Substitutions in an antibody Fv against a cold shock protein

The binder covers a surface of strands, loops and a short helix on the transcriptional regulator cold shock DNA-binding protein from Alphaproteobacteria. This surface mixes positively charged side chains with aromatic rings and small nonpolar patches.

Target sequence: METIQDNNRQDENSLTGIVKWFNPGKGYGFIAPDQGGNDIFVHISAVQHAGLRKLNEGERVRFALQQREGRVAAIGIERLH

Starting Fv: VH: QVQLQESGPGLVKPSETLSLTCTVSGFPVSLDDLHWVRQAPGKGLEWLGVIHPNGNTFYNTPFTSRLTISVDTSKNQFSLKLSSVTAADTAVYYCARLDIFGDWHWGQGTLVTVSS VL: EIVLTQSPDFQSVTPKEKVTITCRASQSVGYIMHWYQQKPDQSPKLLIKHADVLVSGIPSRFSGSGSGTDFTLTINSLEAEDAATYYCQQTSYTSSTFGQGTKLEIK

The predicted pose of the binder on its target:
Amino acid sequence: METIQDNNRQDENSLTGIVKWFNPGKGYGFIAPDQGGNDIFVHISAVQHAGLRKLNEGERVRFALQQREGRVAAIGIERLH
Amino acid sequence: QVQLQESGPGLVKPSETLSLTCTVSGFPVSLDDLHWVRQAPGKGLEWLGVIHPNGNTFYNTPFTSRLTISVDTSKNQFSLKLSSVTAADTAVYYCARLDIFGDWHWGQGTLVTVSS
Amino acid sequence: EIVLTQSPDFQSVTPKEKVTITCRASQSVGYIMHWYQQKPDQSPKLLIKHADVLVSGIPSRFSGSGSGTDFTLTINSLEAEDAATYYCQQTSYTSSTFGQGTKLEIK
Repeated sequence: METIQDNNRQDENSLTGIVKWFNPGKGYGFIAPDQGGNDIFVHISAVQHAGLRKLNEGERVRFALQQREGRVAAIGIERLH
Repeated sequence: QVQLQESGPGLVKPSETLSLTCTVSGFPVSLDDLHWVRQAPGKGLEWLGVIHPNGNTFYNTPFTSRLTISVDTSKNQFSLKLSSVTAADTAVYYCARLDIFGDWHWGQGTLVTVSS
Repeated sequence: EIVLTQSPDFQSVTPKEKVTITCRASQSVGYIMHWYQQKPDQSPKLLIKHADVLVSGIPSRFSGSGSGTDFTLTINSLEAEDAATYYCQQTSYTSSTFGQGTKLEIK
């Protein structure tokens, strides 16, 4: 049975999760990944690169991890609907 | 280990174009916000402009007609061109990047003298 | 156009003394205020990010506070090596600005 494929595309090398909190005045927040584990740091620059002003608590997002010098942050933020 | 290194001519004649390159090593140049900052002798830091990962550029108001910032991802470099220079453009020029953790990282700076 | 005004411009200080440097923004910048130390012939060194977050590797005698328009850098017990010029910086998506600098010297 063939189905419409718009929602079947898997997101290569990316994760999904829920915005735990984001404070635009502080310039950062955290995402709780769907697969569990530690909350993922997100800086406002990554949010702005996605064309967004801020993230909202409870919002579902797709994102990739960027590791640098033993630290990890979210990049490639995309809102999910 | 990520490093930034400015390069270019140390002497530029008045009315010509100052052209500098920042080489980024240890990390892809296209992932961070890329800035140019300068410091005239004995003066404070002056922000010149930024290029974002998506290619958007923003320049400090006095420089909007003279400044171009661009990226060459194949060489892992970004560049500054400042046209129609005068002695007032003599300064140490720094490249800098704002990373995804909110940390600023700076090159060592290069002195450019504008003189006949 | 956000102007950052530091105070004082210059301060001569004794080791072990507590030093306070202020930065006032002409408009609110939230918590997006950074502090740098710059020694002669060196690039600026980030000390504090986002008003009050100490950068890894920076001595704990440095701290930052404030939000909105009024910000403070504190050196709780001055060391001789802290003689330098200090700058505040704000950054937005479209611009960045620096304060005029505060020079600290050792008596």

The target's strands present Y28, F41, H43, Q66, R68, R71 to A73 and I75, its helix includes I44, S45, Q48 and H49, and a loop carries P24 to K26. Binder residues are marked HC (heavy chain) or LC (light chain) and numbered sequentially along each chain; unmarked residues are the target's. All structures and outcomes here are computed predictions, untested by experiment.

Problem 1. HC F27 rests against Q66 and R68, HC D99 grazes H43, S45 and R68, and LC I32 brushes P24 to G27. Is the variant combining HC F27R, HC D99I and LC I32L predicted to bind worse than the starting design?

Solution. Yes, worse. It has no reliable modelled pose. Adding a positive charge and removing a negative one near R68 may be unfavorable, but no single substitution can be blamed.

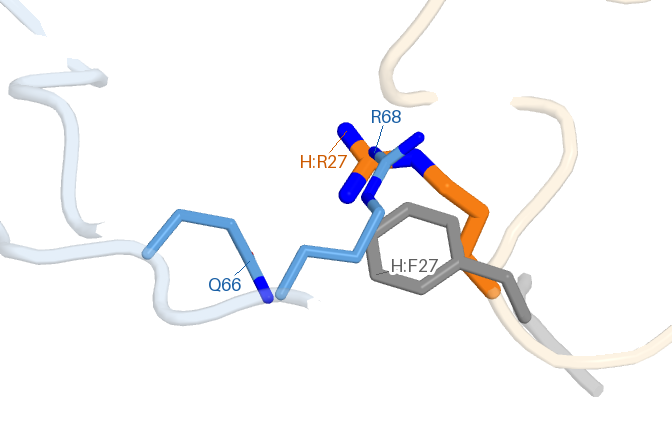
HC F27R is laid onto the earlier pose beside Q66 and R68, with the old side chain gray, the new one orange and target residues blue. The close-ups each come from a single predicted structure, whose polar contacts are dashed; the description keeps to bonds found in a majority of the models.

Problem 2. LC I32, in CDR-L1, lightly touches P24 to G27. Should someone ordering LC I32V expect better or worse binding than the starting design gives?

Solution. Worse; predicted binding drops. Valine is one carbon smaller and may lose the marginal contact, though the pose is too uncertain to tell.

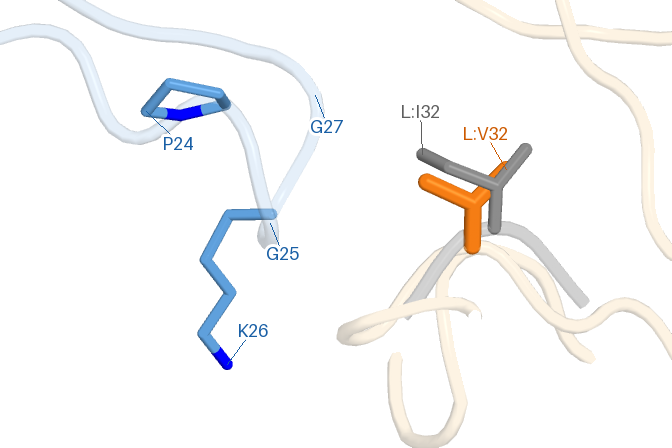
LC I32V is shown with P24, G25, K26 and G27.

Problem 3. HC D33, in CDR-H1, hydrogen-bonds to H49. Determine whether HC D33K retains, exceeds or falls short of the starting design's predicted binding.

Solution. It falls short, and no dependable pose emerges. Lysine is longer, oppositely charged and unable to accept a hydrogen bond, so it probably cannot replace aspartate at H49.

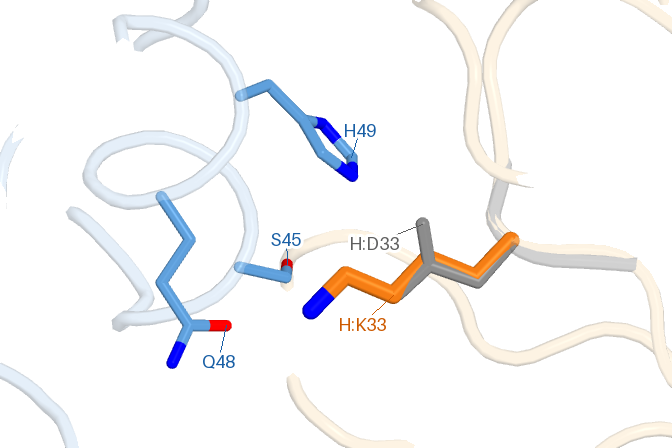
HC D33K is laid onto the earlier pose near S45, Q48 and H49.

Problem 4. HC D32 forms a salt bridge with R68, while LC A51, in CDR-L2, has no steady target contact. Is it correct that HC D32E with LC A51I is predicted to outperform the starting design?

Solution. Correct, by a large margin, and the pair is carried forward. HC E32 keeps the salt bridge and LC I51 packs against K26. LC H50 gains contact with Y28 and a hydrogen bond to the K26 backbone, while LC Y31 gives up G25 and K26, including a backbone hydrogen bond, for I44. Glutamate's longer reach and isoleucine's nonpolar cover for the lysine may both help, but their effects cannot be separated.

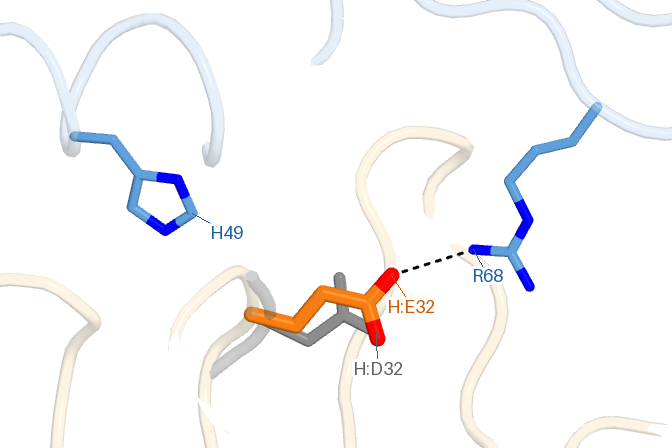
HC D32E is shown with H49 and R68, the old binder laid onto the new pose.

Problem 5. HC D99, in CDR-H3, now skims H43, S45 and R71. Is HC D99H predicted to bind worse than the best design so far?

Solution. Yes, far worse, with no trustworthy pose. A small acidic residue may suit this arginine-rich region even without close contact.

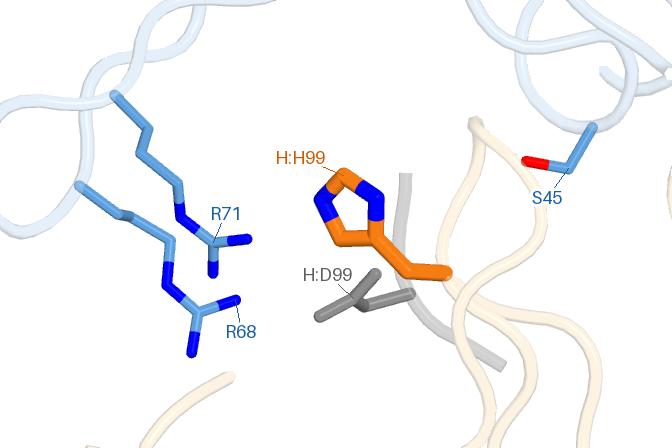
HC D99H is laid onto the earlier pose near S45, R68 and R71.

Problem 6. LC Y31 rests on I44. Should someone ordering LC Y31F expect better or worse binding than the best design so far gives?

Solution. Better; predicted binding improves, and the substitution is kept. LC F31 only brushes P24 and G25, so contacts do not explain the gain. Shedding the hydroxyl may let the ring sit more comfortably.

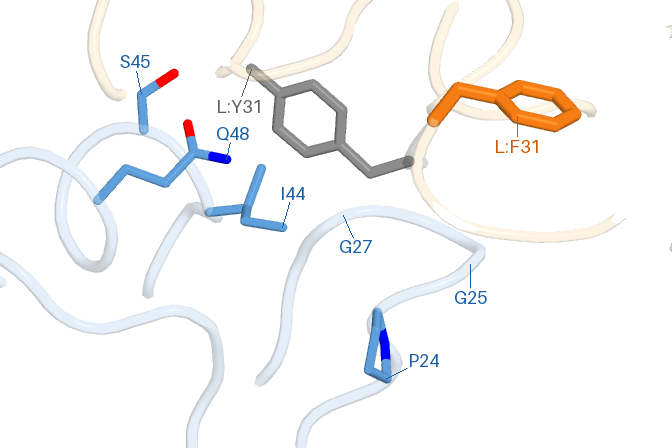
LC Y31F is shown with P24, G25, G27, I44, S45 and Q48.

Problem 7. LC V29 makes no lasting target contact. Determine whether LC V29E retains, exceeds or falls short of the predicted binding of the best design so far.

Solution. It retains it and is not adopted. Glutamate also stays clear of the target, which probably makes the charge tolerable.

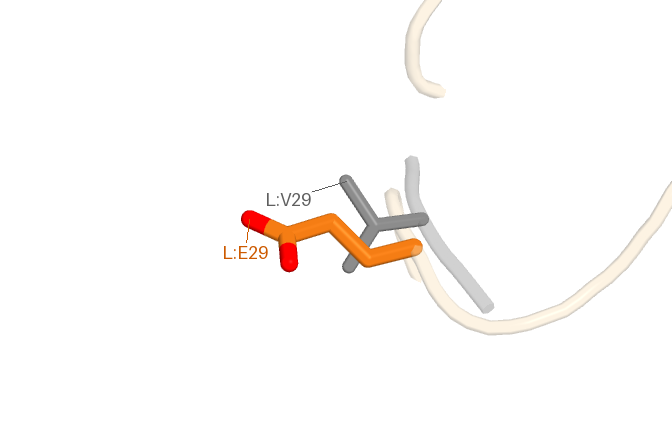
LC V29E is shown with no target residue close enough to draw.

Problem 8. LC Y93, in CDR-L3, lies against Q48. Is it correct that LC Y93I is predicted to outperform the best design so far?

Solution. Incorrect; it underperforms badly. Isoleucine touches Q48 and H49, HC H52 replaces HC P53 against H49, HC I100 gains R68 and A73, and LC I32 loses G27. A flat ring may fit the glutamine amide better than a branched chain does.

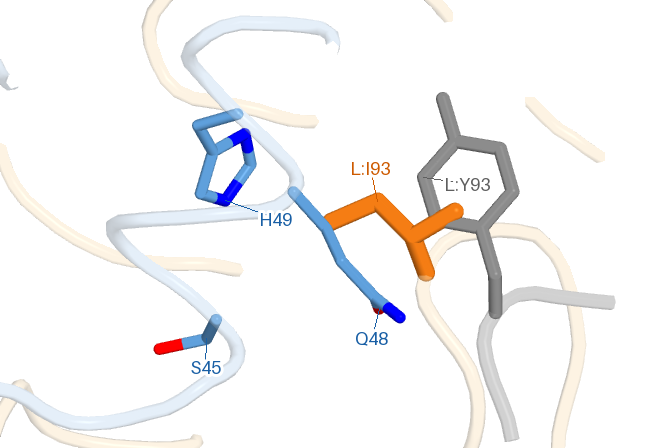
LC Y93I is shown with S45, Q48 and H49.

Problem 9. LC F31 grazes P24 and G25. Is LC F31S predicted to bind worse than the best design so far?

Solution. Yes, worse. Serine grazes the same residues, but neighboring LC I32 loses its packing against K26. The ring may therefore help position CDR-L1.

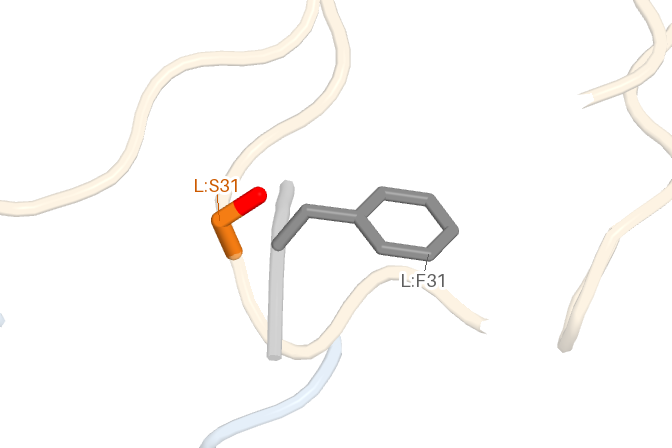
LC F31S is shown with no target residue near enough to draw.

Problem 10. HC D103, in CDR-H3, forms a salt bridge with R71. Should someone ordering HC D103T expect better or worse binding than the best design so far gives?

Solution. Worse; predicted binding drops. Threonine has no stable target contact. HC I100 gains packing against A73 and HC F101 against F41, apparently too little to replace the charge pair.

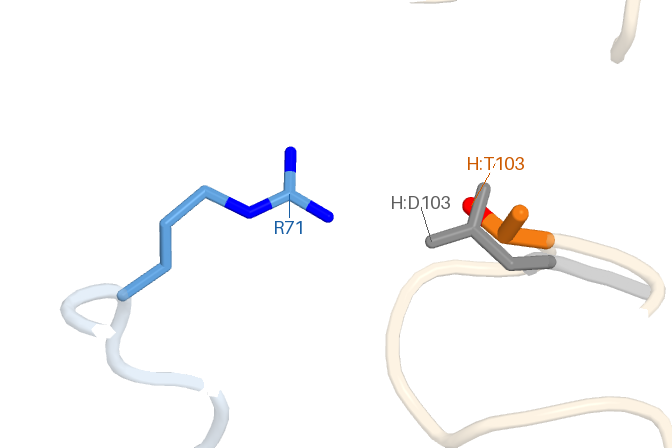
HC D103T is shown with R71.

Problem 11. LC V53, in CDR-L2, just reaches Y28. Determine whether LC V53T retains, exceeds or falls short of the predicted binding of the best design so far.

Solution. It retains it, and valine stays. The similarly shaped threonine touches Y28 just as lightly, so its hydroxyl probably matters little.

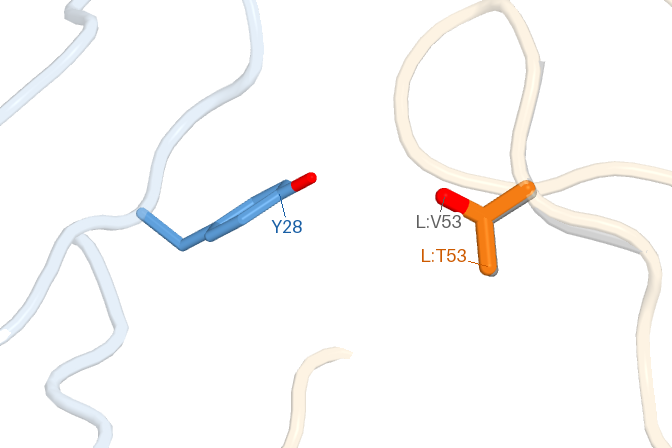
LC V53T is shown with Y28.

Problem 12. LC I51 packs against K26. Is it correct that LC I51T is predicted to outperform the best design so far?

Solution. Incorrect; it underperforms by a wide margin, and its pose is uncertain. The smaller, polar threonine probably covers the lysine's hydrocarbon stem poorly, suggesting that nonpolar bulk matters here.

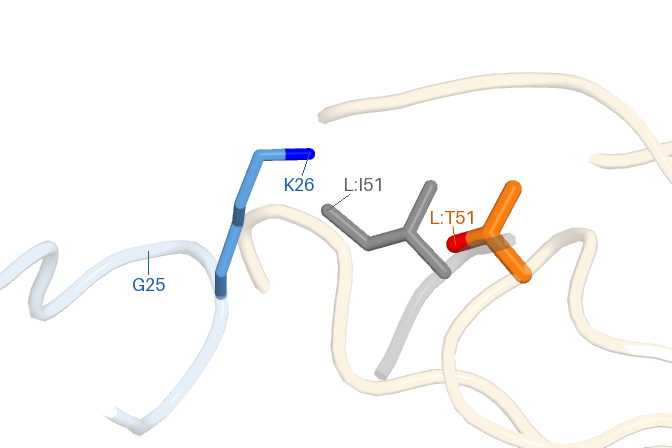
LC I51T is shown with G25 and K26.

Problem 13. LC Y93 rests against Q48 on the target's helix. Is LC Y93H predicted to bind worse than the best design so far?

Solution. Yes, worse. Histidine still meets Q48, and HC I100 gains A73. The loss is milder than with isoleucine, consistent with a preference for a flat ring, ideally a large one.

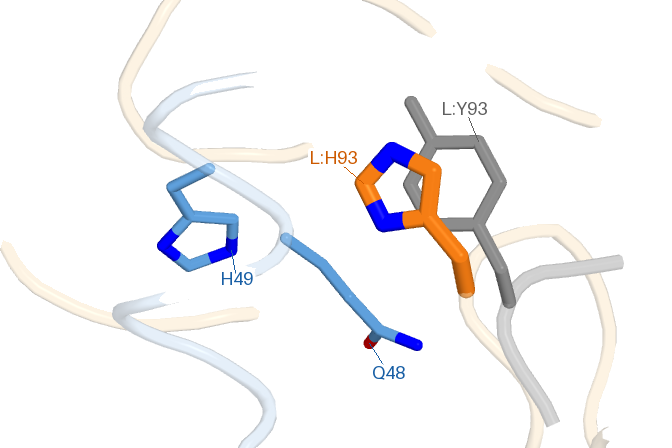
LC Y93H is shown with Q48 and H49.

Problem 14. LC F31 makes only light contact with P24 and G25. Should someone ordering LC F31P expect better or worse binding than the best design so far gives?

Solution. Much worse; predicted binding drops sharply. Proline packs along P24 to G27, and CDR-H3 gains A73 and F41, but LC I32 loses K26 and G27 and LC H50 loses Y28. Proline's rigid backbone may distort the loop at its neighbors' expense.

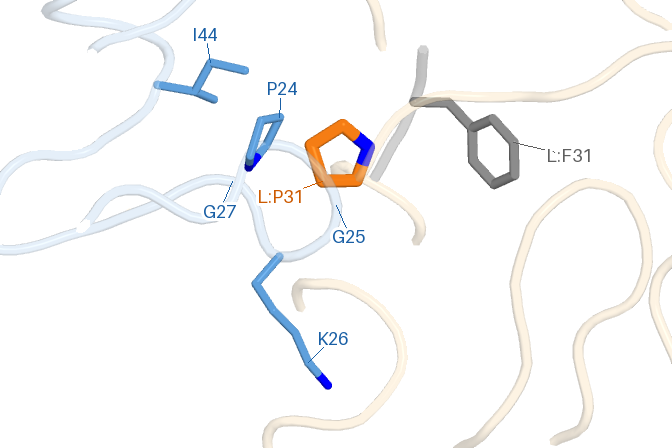
LC F31P is shown with P24 to G27 and I44.

Problem 15. HC S30 and LC V29 lack steady target contacts, while LC I32 now packs against K26 and G27. Determine whether HC S30T, LC V29E and LC I32V together retain, exceed or fall short of the predicted binding of the best design so far.

Solution. They exceed it, and all three are kept. Contacts at these positions are unchanged and do not explain the gain. Alone, LC V29E is neutral in trial 7 and LC I32V harms the starting design in trial 2, so context may matter. HC S30T is never tried separately.

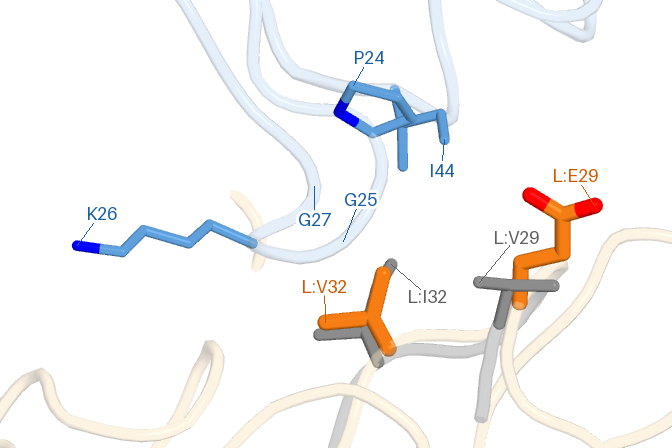
LC I32V and LC V29E are shown with P24 to G27 and I44.

Problem 16. HC D33 hydrogen-bonds to H49, and HC F101 nestles among R68, R71, V72 and A73. Is it correct that HC D33L with HC F101E is predicted to outperform the best design so far?

Solution. Incorrect; it underperforms severely and cannot be placed reliably. Leucine cannot make the hydrogen bond, and glutamate probably cannot replace the ring's packing despite the nearby arginines. Either or both could be responsible.

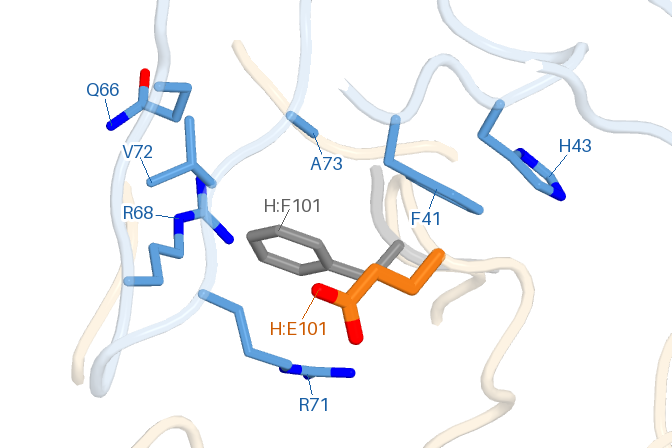
HC F101E is laid onto the earlier pose among F41, H43, Q66, R68 and R71 to A73.

Problem 17. HC V29, in CDR-H1, has no persistent target contact. Is HC V29I predicted to bind worse than the best design so far?

Solution. No, better, and it is kept. Isoleucine also stays off the target, but HC F27 gains E69, HC L31 gains Q66 and the HC P28 backbone hydrogen-bonds to R68, while HC I100 loses I75. The extra carbon may settle CDR-H1 into a better position.

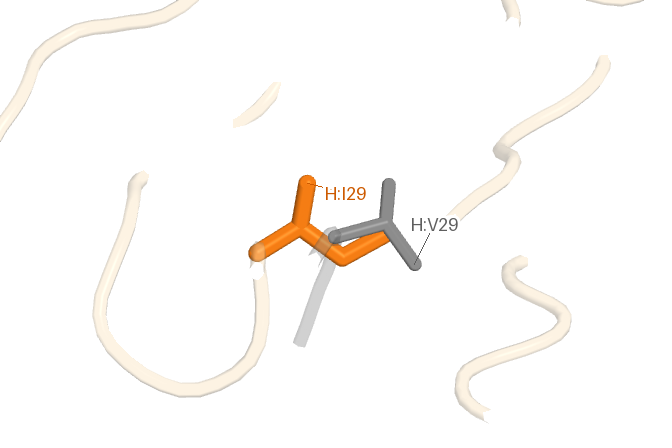
HC V29I is shown with no target residue close enough to draw.

Problem 18. HC I100, in CDR-H3, lies against Q66, R68 and A73. Should someone ordering HC I100V expect better or worse binding than the best design so far gives?

Solution. Neither; predicted binding is about the same, so isoleucine stays. Valine meets Q66 and I75, HC D99 gains a salt bridge with R68 and HC F101 reaches Q66, but the CDR-H1 contacts gained in trial 17 disappear. These changes plausibly cancel.

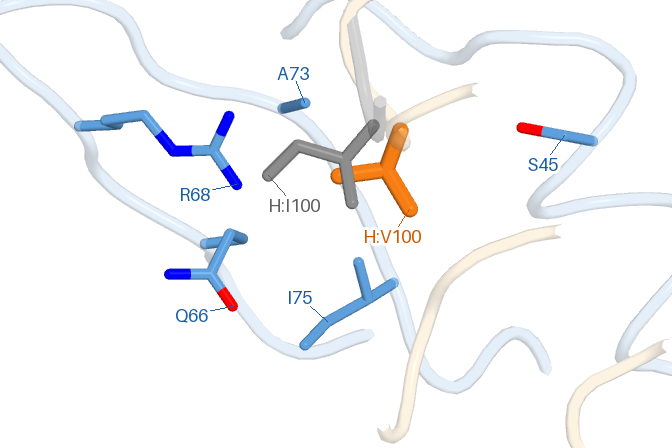
HC I100V is shown with S45, Q66, R68, A73 and I75.

The best design overall comes from trial 17 and is predicted to bind far better than the start. It carries HC V29I, HC S30T, HC D32E, LC V29E, LC Y31F, LC I32V and LC A51I.

Final Fv: VH: QVQLQESGPGLVKPSETLSLTCTVSGFPITLEDLHWVRQAPGKGLEWLGVIHPNGNTFYNTPFTSRLTISVDTSKNQFSLKLSSVTAADTAVYYCARLDIFGDWHWGQGTLVTVSS VL: EIVLTQSPDFQSVTPKEKVTITCRASQSEGFVMHWYQQKPDQSPKLLIKHIDVLVSGIPSRFSGSGSGTDFTLTINSLEAEDAATYYCQQTSYTSSTFGQGTKLEIK

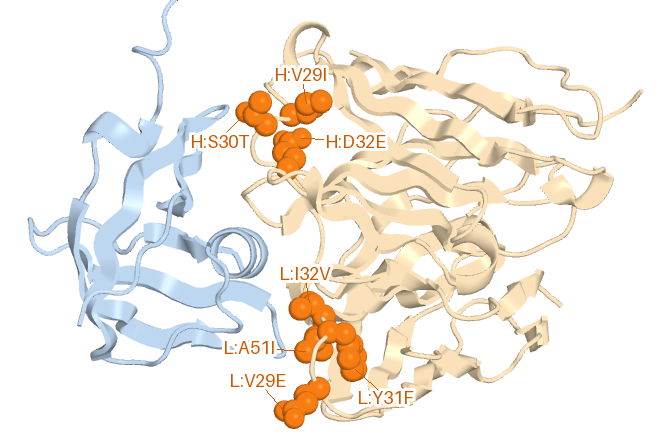
The final complex shows the target in pale blue, the binder in pale orange and side chains that differ from the start as orange spheres.

Against this target, the predictions favor acidic partners for its basic residues: HC E32 for R68, HC D103 for R71 and LC D52 for K26, along with aspartate at HC 33 for H49 and at HC 99. Nonpolar packing accompanies these charges, with HC F101 and isoleucine or valine at HC 100 on the strands, and LC I51 and LC V32 against K26. LC H50 hydrogen-bonds to H43, and tyrosine at LC 93 suits Q48. Phenylalanine at LC 31 and isoleucine at HC 29 are favored despite little or no direct contact, perhaps because they shape their loops.

The predictions disfavor removing the acids at HC 33, HC 99 or HC 103, putting a small polar residue at LC 51, replacing the tyrosine at LC 93, or placing serine or proline at LC 31. More polar side chains are tolerated at LC 29 and LC 53, on the fringe of the interface.